Q: The target is ribosomal silencing factor RsfS from Alphaproteobacteria: MIPPSSTLADRVYAFLDENKALDIVKIDLEGKSAFADAMIVANGTSGRFVKNLADKLKEFFHKNGYTDIHIEGTTTCDWVLVDGHDVIVHLFRPEIRELYNLEKMWSADFKHVSEA

The starting antibody Fv is: VH: QVQLQESGPGLVQPSQSLSITCTVSGFSLLKYAVHWVRQSPGKGLEWLGVILLFEEARYNAAFISRLSISKDNSKSQVFFKMNSLQTNDTAIYFCVRQSLETGGLEYWGQGTLVTVSA VL: DVLMTQTPLSLPVSLGDQASISCRSSQTAPEIDGKSLLEWYLQKPGQSPKLLIYKASNRASGVPDRFSGSGSGTDFTLKISRVEAADLGVYYCFQIDLNQNTFGGGTKLEIK

Structure prediction before any mutation:
């Protein structure tokens, strides 16, 4: 049996897990996006922790040969985007999870996403 | 540059449905939430709903029975549909991108006027 | 249901005056790190609304320091220390709370 090859999304997931991000969800965008392969959503326990995760993730992308990584949302660190092009990462504070009732989004049976 | 442009019918008769398309550029609908807000002379600004990163929407409770918001990420379009219009639904309708930096409603379309008249 | 009450509805001023606008919510605003999710917007004639204040007291980028927001719980205030012609228009408070995001009714700042 040939084991599945590691994707960038799988490596990002593992990186976030190793760095203690919470409630990590990987959503496959195959057939749903022309550009991105996956979206990963995760929580950090504080604004400082979310900022640190975003910075470490940018460094992770750079070490793996990806440049021009866009980070947005660091003024408040309530909701931070790390745009790795092929992998889109959203980091949230728990309060944002409650504000938008996002628990349903990653605990629900969310089978596919219509996407460009 | 972040841009949003609403396209709607202008005139709608009472009891009919309203459909507005918001076409966005300079950002991906997978990365930002888009809100709908209307403005009328009698009520000022009213928040109507939001479409989140996927196809999941949240609605103002007063409109939930007759409002649906959806999107097509591949076309960079958000769709607003409201049923059973009455004359007090006459308003300027805006689509608005949320800022990640502040959480606020910072990137507004120009708005589209919808008049509900017999 | 959240009710947002702004007072006054109209605030006539002379240029250079100090202005104060009140916003009261029927329900306590949600908080992040002890800061209320309450915003202030200015809509000038013929323009879309512009964010002035977020999290009750933080000025958005490019907003002059003569604008200040304060308050917590259910009572919030926007102050303008010295009104300029560019400040004329309608001010709205906005509370962020799940499916109950609610604008206040507006306060028109206008010349006496």
């Amino acid at each position: 049996m040939i084991p599945p090859s590691s994707t960038l999304a799988d490596r990002v997931y593992a990186f976030l897990d190793e760095n203690k991000a919470l409630d990590i969800v990987k959503i496959d965008l195959e057939g749903k996006s022309a550009f991105a392969d996956a979206m990963i959503v995760a929580n950090g326990t504080s604004g400082r922790f979310v900022k640190n995760l975003a910075d470490k993730l940018k460094e992770f992308f750079h070490k793996n040969g990806y440049t021009d990584i866009h980070i947005e949302g660091t003024t408040t660190c309530d909701w931070v985007l790390v745009d790795g092009h092929d992998v889109i990462v959203h980091l949230f504070r728990p309060e944002i999870r409650e504000l938008y009732n996002l628990e349903k989004m990653w605990s629900a049976d969310f089978k596919h996403v219509s996407e460009a | 540059q972040v841009q949003l442009q609403e396209s709607g019918p202008g005139l709608v008769q009472p009891s009919q449905s309203l459909s507005i398309t918001c076409t966005v550029s300079g950002f991906s609908l997978l990365k930002y939430a888009v809100h709908w807000v209307r403005q009328s002379p009698g009520k000022g600004l009213e928040w109507l709903g939001v479409i989140l990163l996927f196809e999941e929407a949240r609605y103002n409770a007063a409109f939930i029975s007759r409002l649906s918001i959806s999107k097509d990420n591949s076309k960079s379009q958000v769709f607003f549909k409201m049923n059973s219009l009455q004359t007090n639904d006459t308003a300027i309708y805006f689509c608005v991108r949320q800022s990640l930096e502040t959480g606020g409603l910072e990137y507004w379309g120009q708005g589209t006027l919808v008049t509900v008249s017999a | 249901d959240v009710l947002m009450t702004q007072t006054p509805l109209s605030l006539p001023v002379s240029l250079g005056d100090q202005a104060s606008i009140s916003c009261r919510s029927s329900q306590t605003a949600p908080e992040i790190d002890g800061k209320s999710l309450l915003e202030w917007y200015l809509q000038k004639p013929g323009q879309s609304p512009k964010l002035l204040i977020y999290k009750a007291s933080n000025r958005a980028s490019g907003v002059p320091d003569r604008f200040s927001g304060s308050g917590s719980g259910t009572d919030f205030t926007l102050k303008i220390s010295r009104v300029e012609a560019a400040d004329l228009g309608v001010y709205y408070c906005f509370q962020i709370d799940l499916n109950q995001n609610t604008f206040g009714g507006g306060t028109k700042l206008e010349i006496k």

What is the site like?

A: Target Met39, Trp79, Leu81 and Tyr100 form a largely hydrophobic surface, with charged Glu72, Asp78, Asp83 and Arg93 nearby. All structures and binding outcomes here are computed, not measured. Numbering is sequential along each chain, and residues without a chain label are the target's.

Q: Trial 1 changes heavy-chain alanine 33 to serine, heavy-chain arginine 97 to glycine and light-chain isoleucine 32 to arginine. What happens?

A: It is predicted to be strongly deleterious, so the starting design remains the reference, the best so far. No reliable pose emerges, but glycine cannot keep heavy-chain Arg97's salt bridge to Glu72, which may contribute.

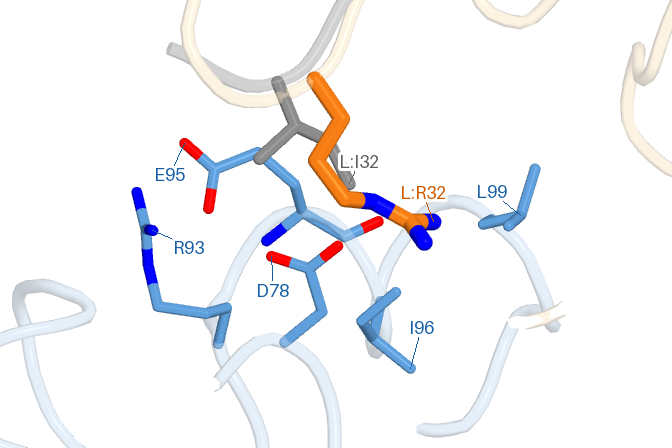
Light-chain isoleucine 32 (gray) to arginine (orange), overlaid on the earlier pose, with target Asp78, Arg93 and Glu95 in blue. Dashes in these pictures mark polar contacts in a single prediction; the text goes by what most predictions agree on, which may be fewer bonds.

Q: What about heavy-chain arginine 58 to serine, heavy-chain glutamate 101 to alanine and light-chain isoleucine 32 to histidine?

A: They are predicted to impair binding severely. The new pose is uncertain. In the reference, heavy-chain Glu101 hydrogen-bonds along the loop from Gly73 to Thr75, which alanine's side chain cannot do.

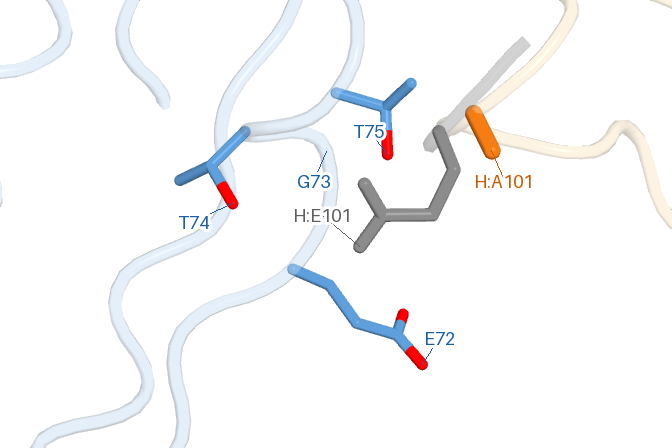
Heavy-chain glutamate 101 to alanine, beside target Glu72 through Thr75.

Q: And heavy-chain arginine 58 to glutamine alone?

A: This substitution is predicted to be beneficial and enters the reference. The CDR-H2 arginine hydrogen-bonds to the backbones of Tyr100 and Asn101; glutamine keeps only the first bond. Elsewhere, heavy-chain Ala33 gains packing against Trp79, and heavy-chain Leu53 against Met39, so the shorter, neutral residue may permit a closer fit.

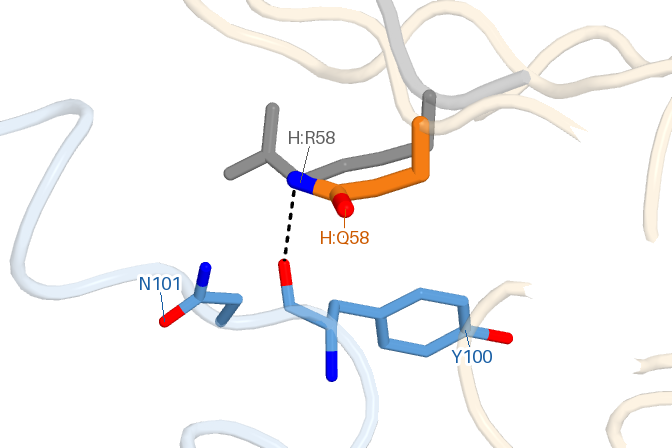
Heavy-chain arginine 58 to glutamine, with target Tyr100 and Asn101.

Q: How does heavy-chain leucine 53 to phenylalanine fare?

A: It is predicted to be neutral and is not kept. The ring retains leucine's contacts with Met39, Trp79, His90 and Phe92 and adds Val41. There seems to be room for extra bulk, but no reward.

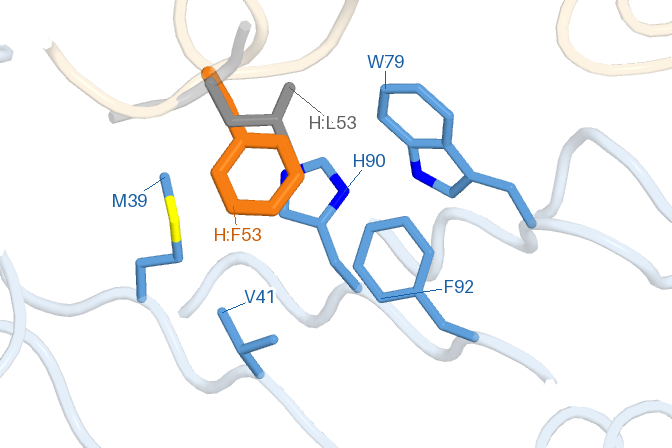
Heavy-chain leucine 53 to phenylalanine, among target Met39, Val41, Trp79 and His90.

Q: Trial 5 combines heavy-chain glutamate 56 to tryptophan, heavy-chain leucine 100 to phenylalanine and light-chain isoleucine 32 to asparagine. The result?

A: The combination is predicted to be highly deleterious. Heavy-chain Leu100 lies against Trp79 and Leu81 beforehand, and light-chain Ile32 against Asp78 and Glu95. Without a dependable new pose, the cause is unclear.

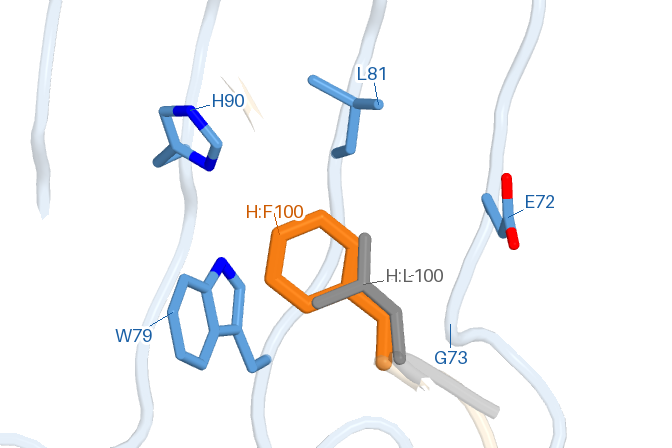
Heavy-chain leucine 100 to phenylalanine, overlaid on the earlier pose near target Trp79 and Leu81.

Q: What of heavy-chain leucine 30 to alanine, heavy-chain phenylalanine 54 to histidine and light-chain aspartate 33 to tyrosine?

A: This trial is predicted to impair binding greatly, and the antibody cannot be placed confidently. Both original heavy-chain residues touch Met39, while the aspartate pairs with Arg93. Losing hydrophobic surface and a salt bridge together is a plausible cause.

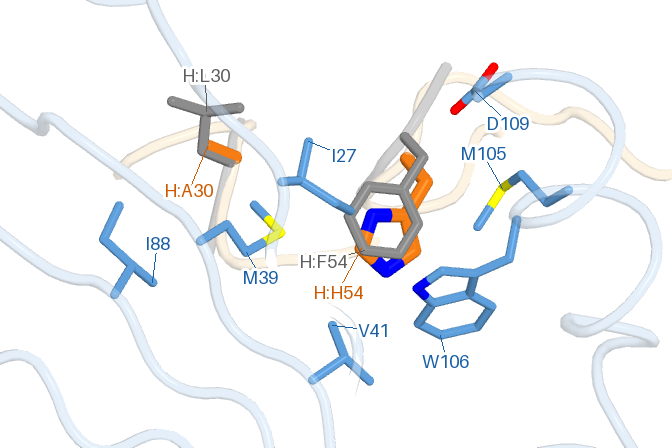
Heavy-chain leucine 30 to alanine and phenylalanine 54 to histidine, overlaid on the earlier pose near target Ile27, Met39 and Ile88.

Q: And heavy-chain leucine 53 to glycine, phenylalanine 54 to tyrosine and leucine 100 to isoleucine?

A: Together they are predicted to be strongly deleterious. Glycine gives up packing on Trp79 and His90, tyrosine leaves the Met39 patch for Leu29 and Lys32, and isoleucine loses Glu72. The pose shifts, suggesting that the original residues help seat the antibody.

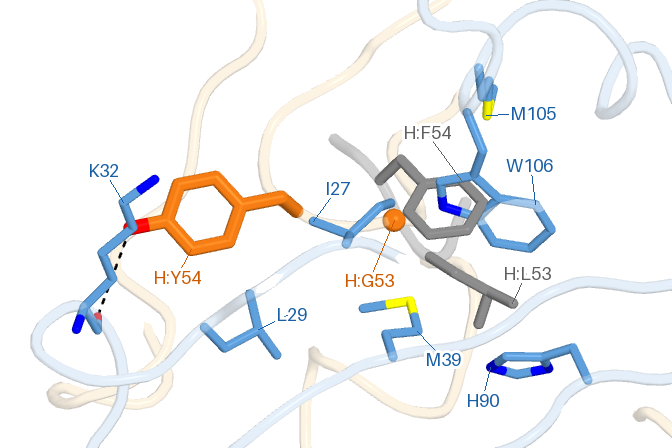
Heavy-chain leucine 53 to glycine and phenylalanine 54 to tyrosine, with target Leu29, Lys32 and Met39.

Q: Trial 8 takes heavy-chain phenylalanine 54 to leucine, heavy-chain glycine 103 to leucine and light-chain leucine 98 to arginine. What follows?

A: The set is predicted to improve binding and becomes the reference. Heavy-chain Leu54 keeps Ile27, Met39 and Met105 and adds Phe110. Heavy-chain Leu103 reaches Ile96, where glycine has no stable contact. The arginine trades packing on Tyr100 for hydrogen bonds to the Glu98 and Leu99 backbones. Any of these could contribute.

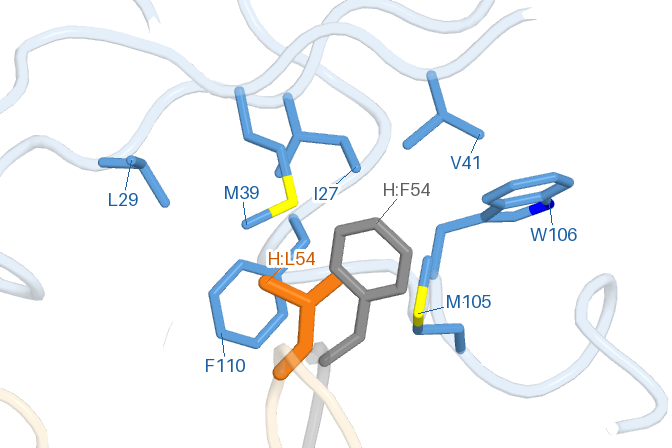
Heavy-chain phenylalanine 54 to leucine, among target Ile27, Met39, Met105 and Phe110.

Q: What about heavy-chain alanine 33 to isoleucine, with light-chain isoleucine 32 to leucine and arginine 98 to lysine?

A: This is predicted to be beneficial, and all three carry forward. In CDR-H1, isoleucine spans Trp79 and Tyr100, where alanine makes no lasting contact. The CDR-L1 leucine adds Arg93 and Ile96, while lysine loses arginine's hydrogen bonds. The added packing may outweigh that loss.

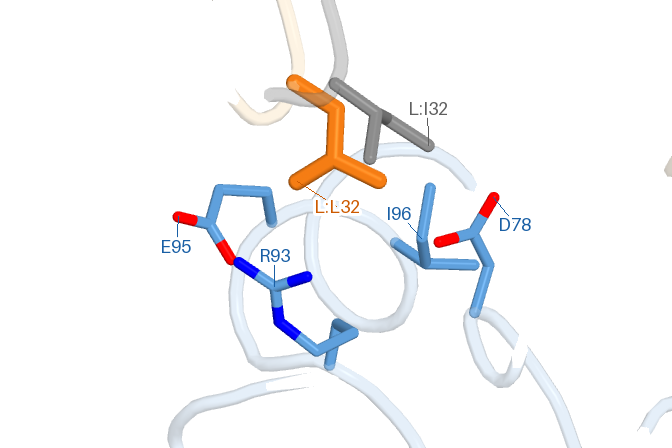
Light-chain isoleucine 32 to leucine, with target Asp78, Arg93, Glu95 and Ile96.

Q: And heavy-chain glutamate 56 to aspartate, glutamate 101 to tyrosine and threonine 102 to isoleucine?

A: They are predicted to impair binding sharply. Aspartate only grazes Lys104, and isoleucine loses a faint contact with Thr76. Tyrosine still rests on Gly73 and Thr75 but lacks glutamate's side-chain hydrogen bonds, possibly part of the cost.

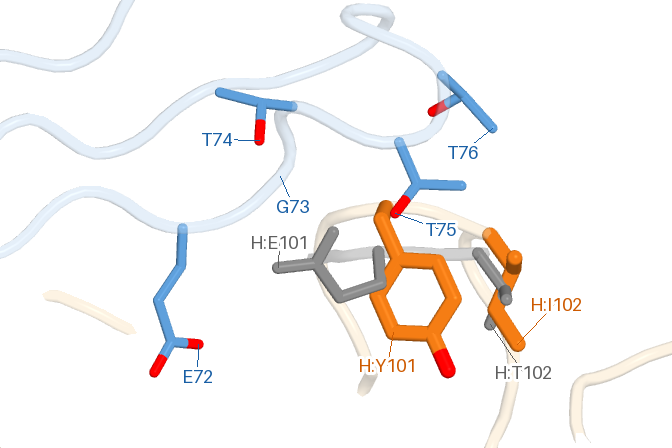
Heavy-chain glutamate 101 to tyrosine and threonine 102 to isoleucine, beside target Glu72 through Thr76.

Q: Trial 11 changes heavy-chain leucine 53 to phenylalanine, leucine 54 to histidine and leucine 100 to glycine. How does it compare?

A: It is predicted to be severely deleterious. Histidine loses Ile27 and Met39, and glycine gives up packing on Glu72, Trp79 and Leu81. Since the phenylalanine alone is neutral in trial 4, these losses are the likelier causes.

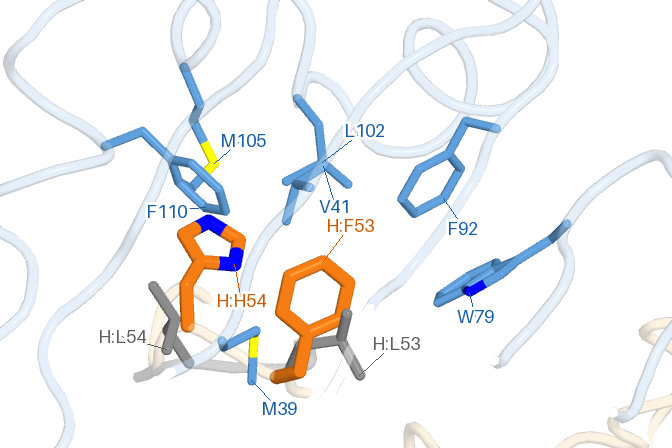
Heavy-chain leucine 53 to phenylalanine and leucine 54 to histidine, with target Met39, Trp79 and Met105.

Q: What of heavy-chain tyrosine 32 to tryptophan, heavy-chain leucine 54 to isoleucine and light-chain tyrosine 54 to arginine?

A: The predicted effect is deleterious. Tryptophan keeps tyrosine's packing but not its hydrogen bond to Glu72. Isoleucine moves off Ile27 and Met39, and arginine only brushes Thr76, which the framework tyrosine rests against. Shape may matter even between similar residues.

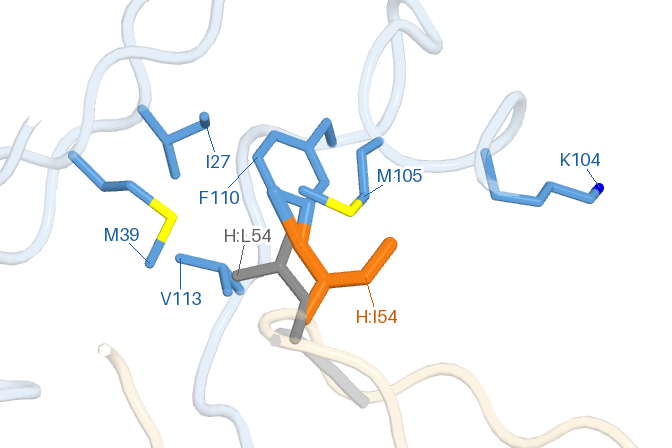
Heavy-chain leucine 54 to isoleucine, with target Ile27, Met39, Lys104 and Phe110.

Q: And heavy-chain leucine 30 to methionine, with light-chain aspartate 33 to glutamine and tyrosine 54 to threonine?

A: These are predicted to impair binding. Methionine loses Ile88, glutamine reduces the Arg93 salt bridge to a neutral hydrogen bond, and threonine falls short of Thr76. This trial cannot separate their effects.

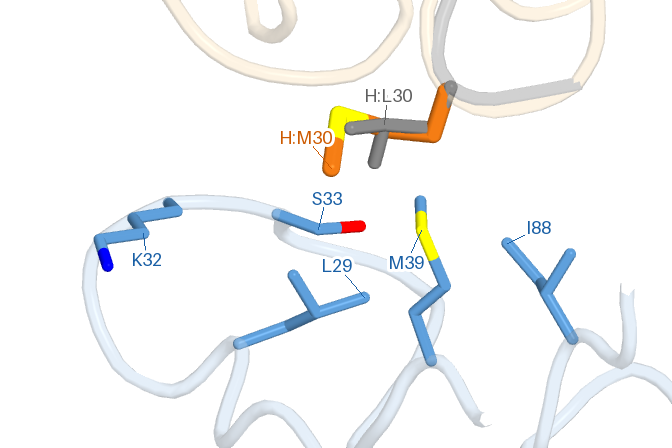
Heavy-chain leucine 30 to methionine, near target Leu29, Met39 and Ile88.

Q: What does heavy-chain leucine 103 to isoleucine do?

A: It is predicted to be neutral, so the reference stands. Both isomers contact Trp79 and Ile96, suggesting that branching matters little at this CDR-H3 position.

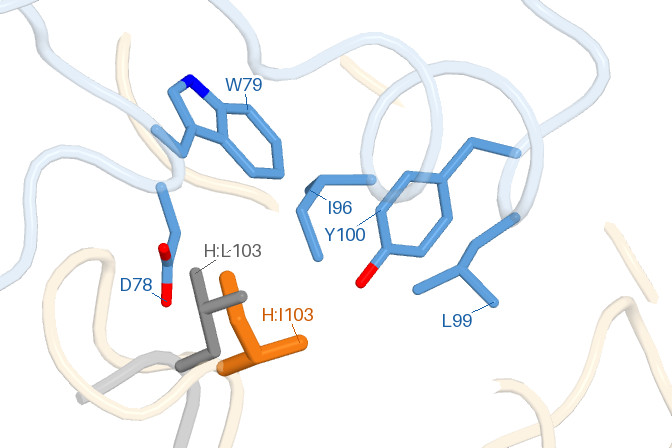
Heavy-chain leucine 103 to isoleucine, beside target Trp79 and Ile96.

Q: How about heavy-chain leucine 100 to phenylalanine, with light-chain tyrosine 54 to threonine and lysine 55 to histidine?

A: Predicted binding is about unchanged, and none is kept. Phenylalanine retains leucine's partners and adds His90, threonine loses Thr76, and histidine swaps the Asp78 salt bridge for a hydrogen bond. The phenylalanine alone therefore seems unlikely to explain trial 5, or the threonine trial 13.

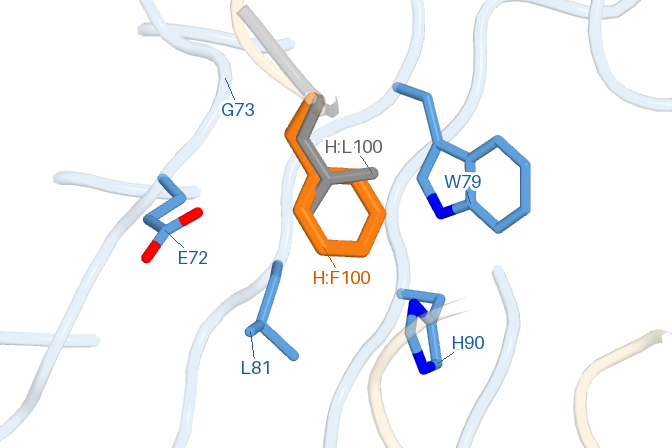
Heavy-chain leucine 100 to phenylalanine, with target Trp79, Leu81 and His90.

Q: And heavy-chain glutamine 58 to methionine, heavy-chain glutamate 101 to serine and light-chain lysine 98 to serine?

A: The trial is predicted to be neutral, leaving the reference in place. Methionine stays against Tyr100 without glutamine's hydrogen bonds, while light-chain Ser98 gains one to Leu99's backbone. Heavy-chain Ser101 keeps only its backbone bond to Thr76. The contacts do not explain this tolerance, but glutamate's loop bonds appear dispensable here.

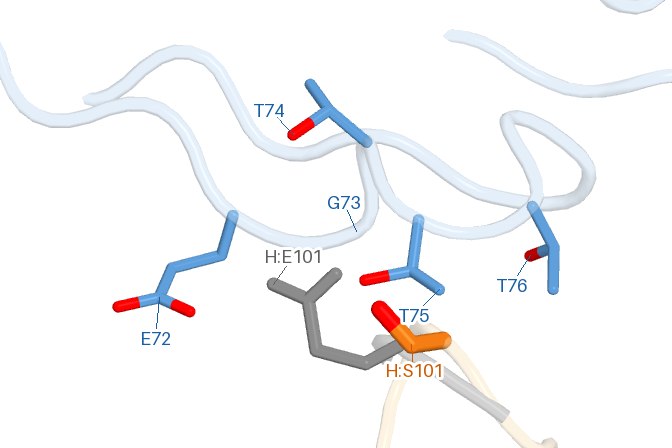
Heavy-chain glutamate 101 to serine, beside target Glu72 through Thr76.

Q: Which design is best overall?

A: The one from trial 9, which also builds on trials 3 and 8, is predicted to bind far better than the start. It carries heavy-chain Ile33, Leu54, Gln58 and Leu103, and light-chain Leu32 and Lys98.

Its sequence is: VH: QVQLQESGPGLVQPSQSLSITCTVSGFSLLKYIVHWVRQSPGKGLEWLGVILLLEEAQYNAAFISRLSISKDNSKSQVFFKMNSLQTNDTAIYFCVRQSLETLGLEYWGQGTLVTVSA VL: DVLMTQTPLSLPVSLGDQASISCRSSQTAPELDGKSLLEWYLQKPGQSPKLLIYKASNRASGVPDRFSGSGSGTDFTLKISRVEAADLGVYYCFQIDKNQNTFGGGTKLEIK

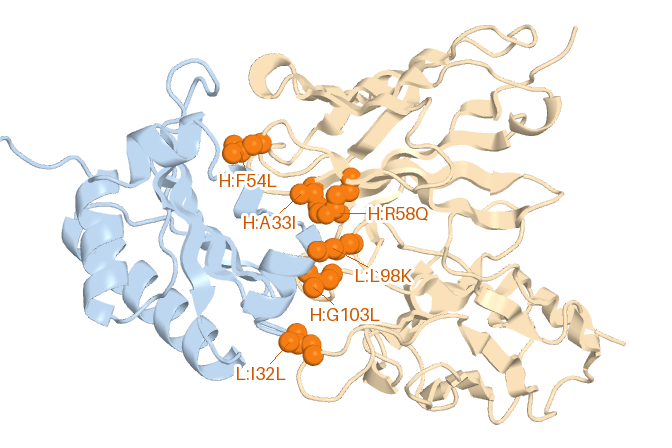
The final complex, with the target pale blue, the antibody pale orange and side chains that differ from the start as orange spheres.

Q: What does this target want from a binder?

A: The predictions favor a hydrophobic center: heavy-chain leucines 30, 53 and 54 around Met39, and heavy-chain Ile33, Leu100 and Leu103 around Trp79, with light-chain Leu32 against Ile96. Heavy-chain positions 53 and 100 can accommodate phenylalanine.

Around that center, they favor glutamine over arginine at heavy-chain 58, the only gain isolated to one substitution. The best design also pairs heavy-chain Lys31 with Asp83, heavy-chain Tyr32 with Glu72, light-chain Asp33 with Arg93 and light-chain Lys55 with Asp78. A polar glutamate or serine suits heavy-chain 101.

They disfavor designs with glycine at heavy-chain 53 or 100, histidine or tyrosine at heavy-chain 54, or no acidic partner for Arg93, though each of these warnings rests on combined substitutions.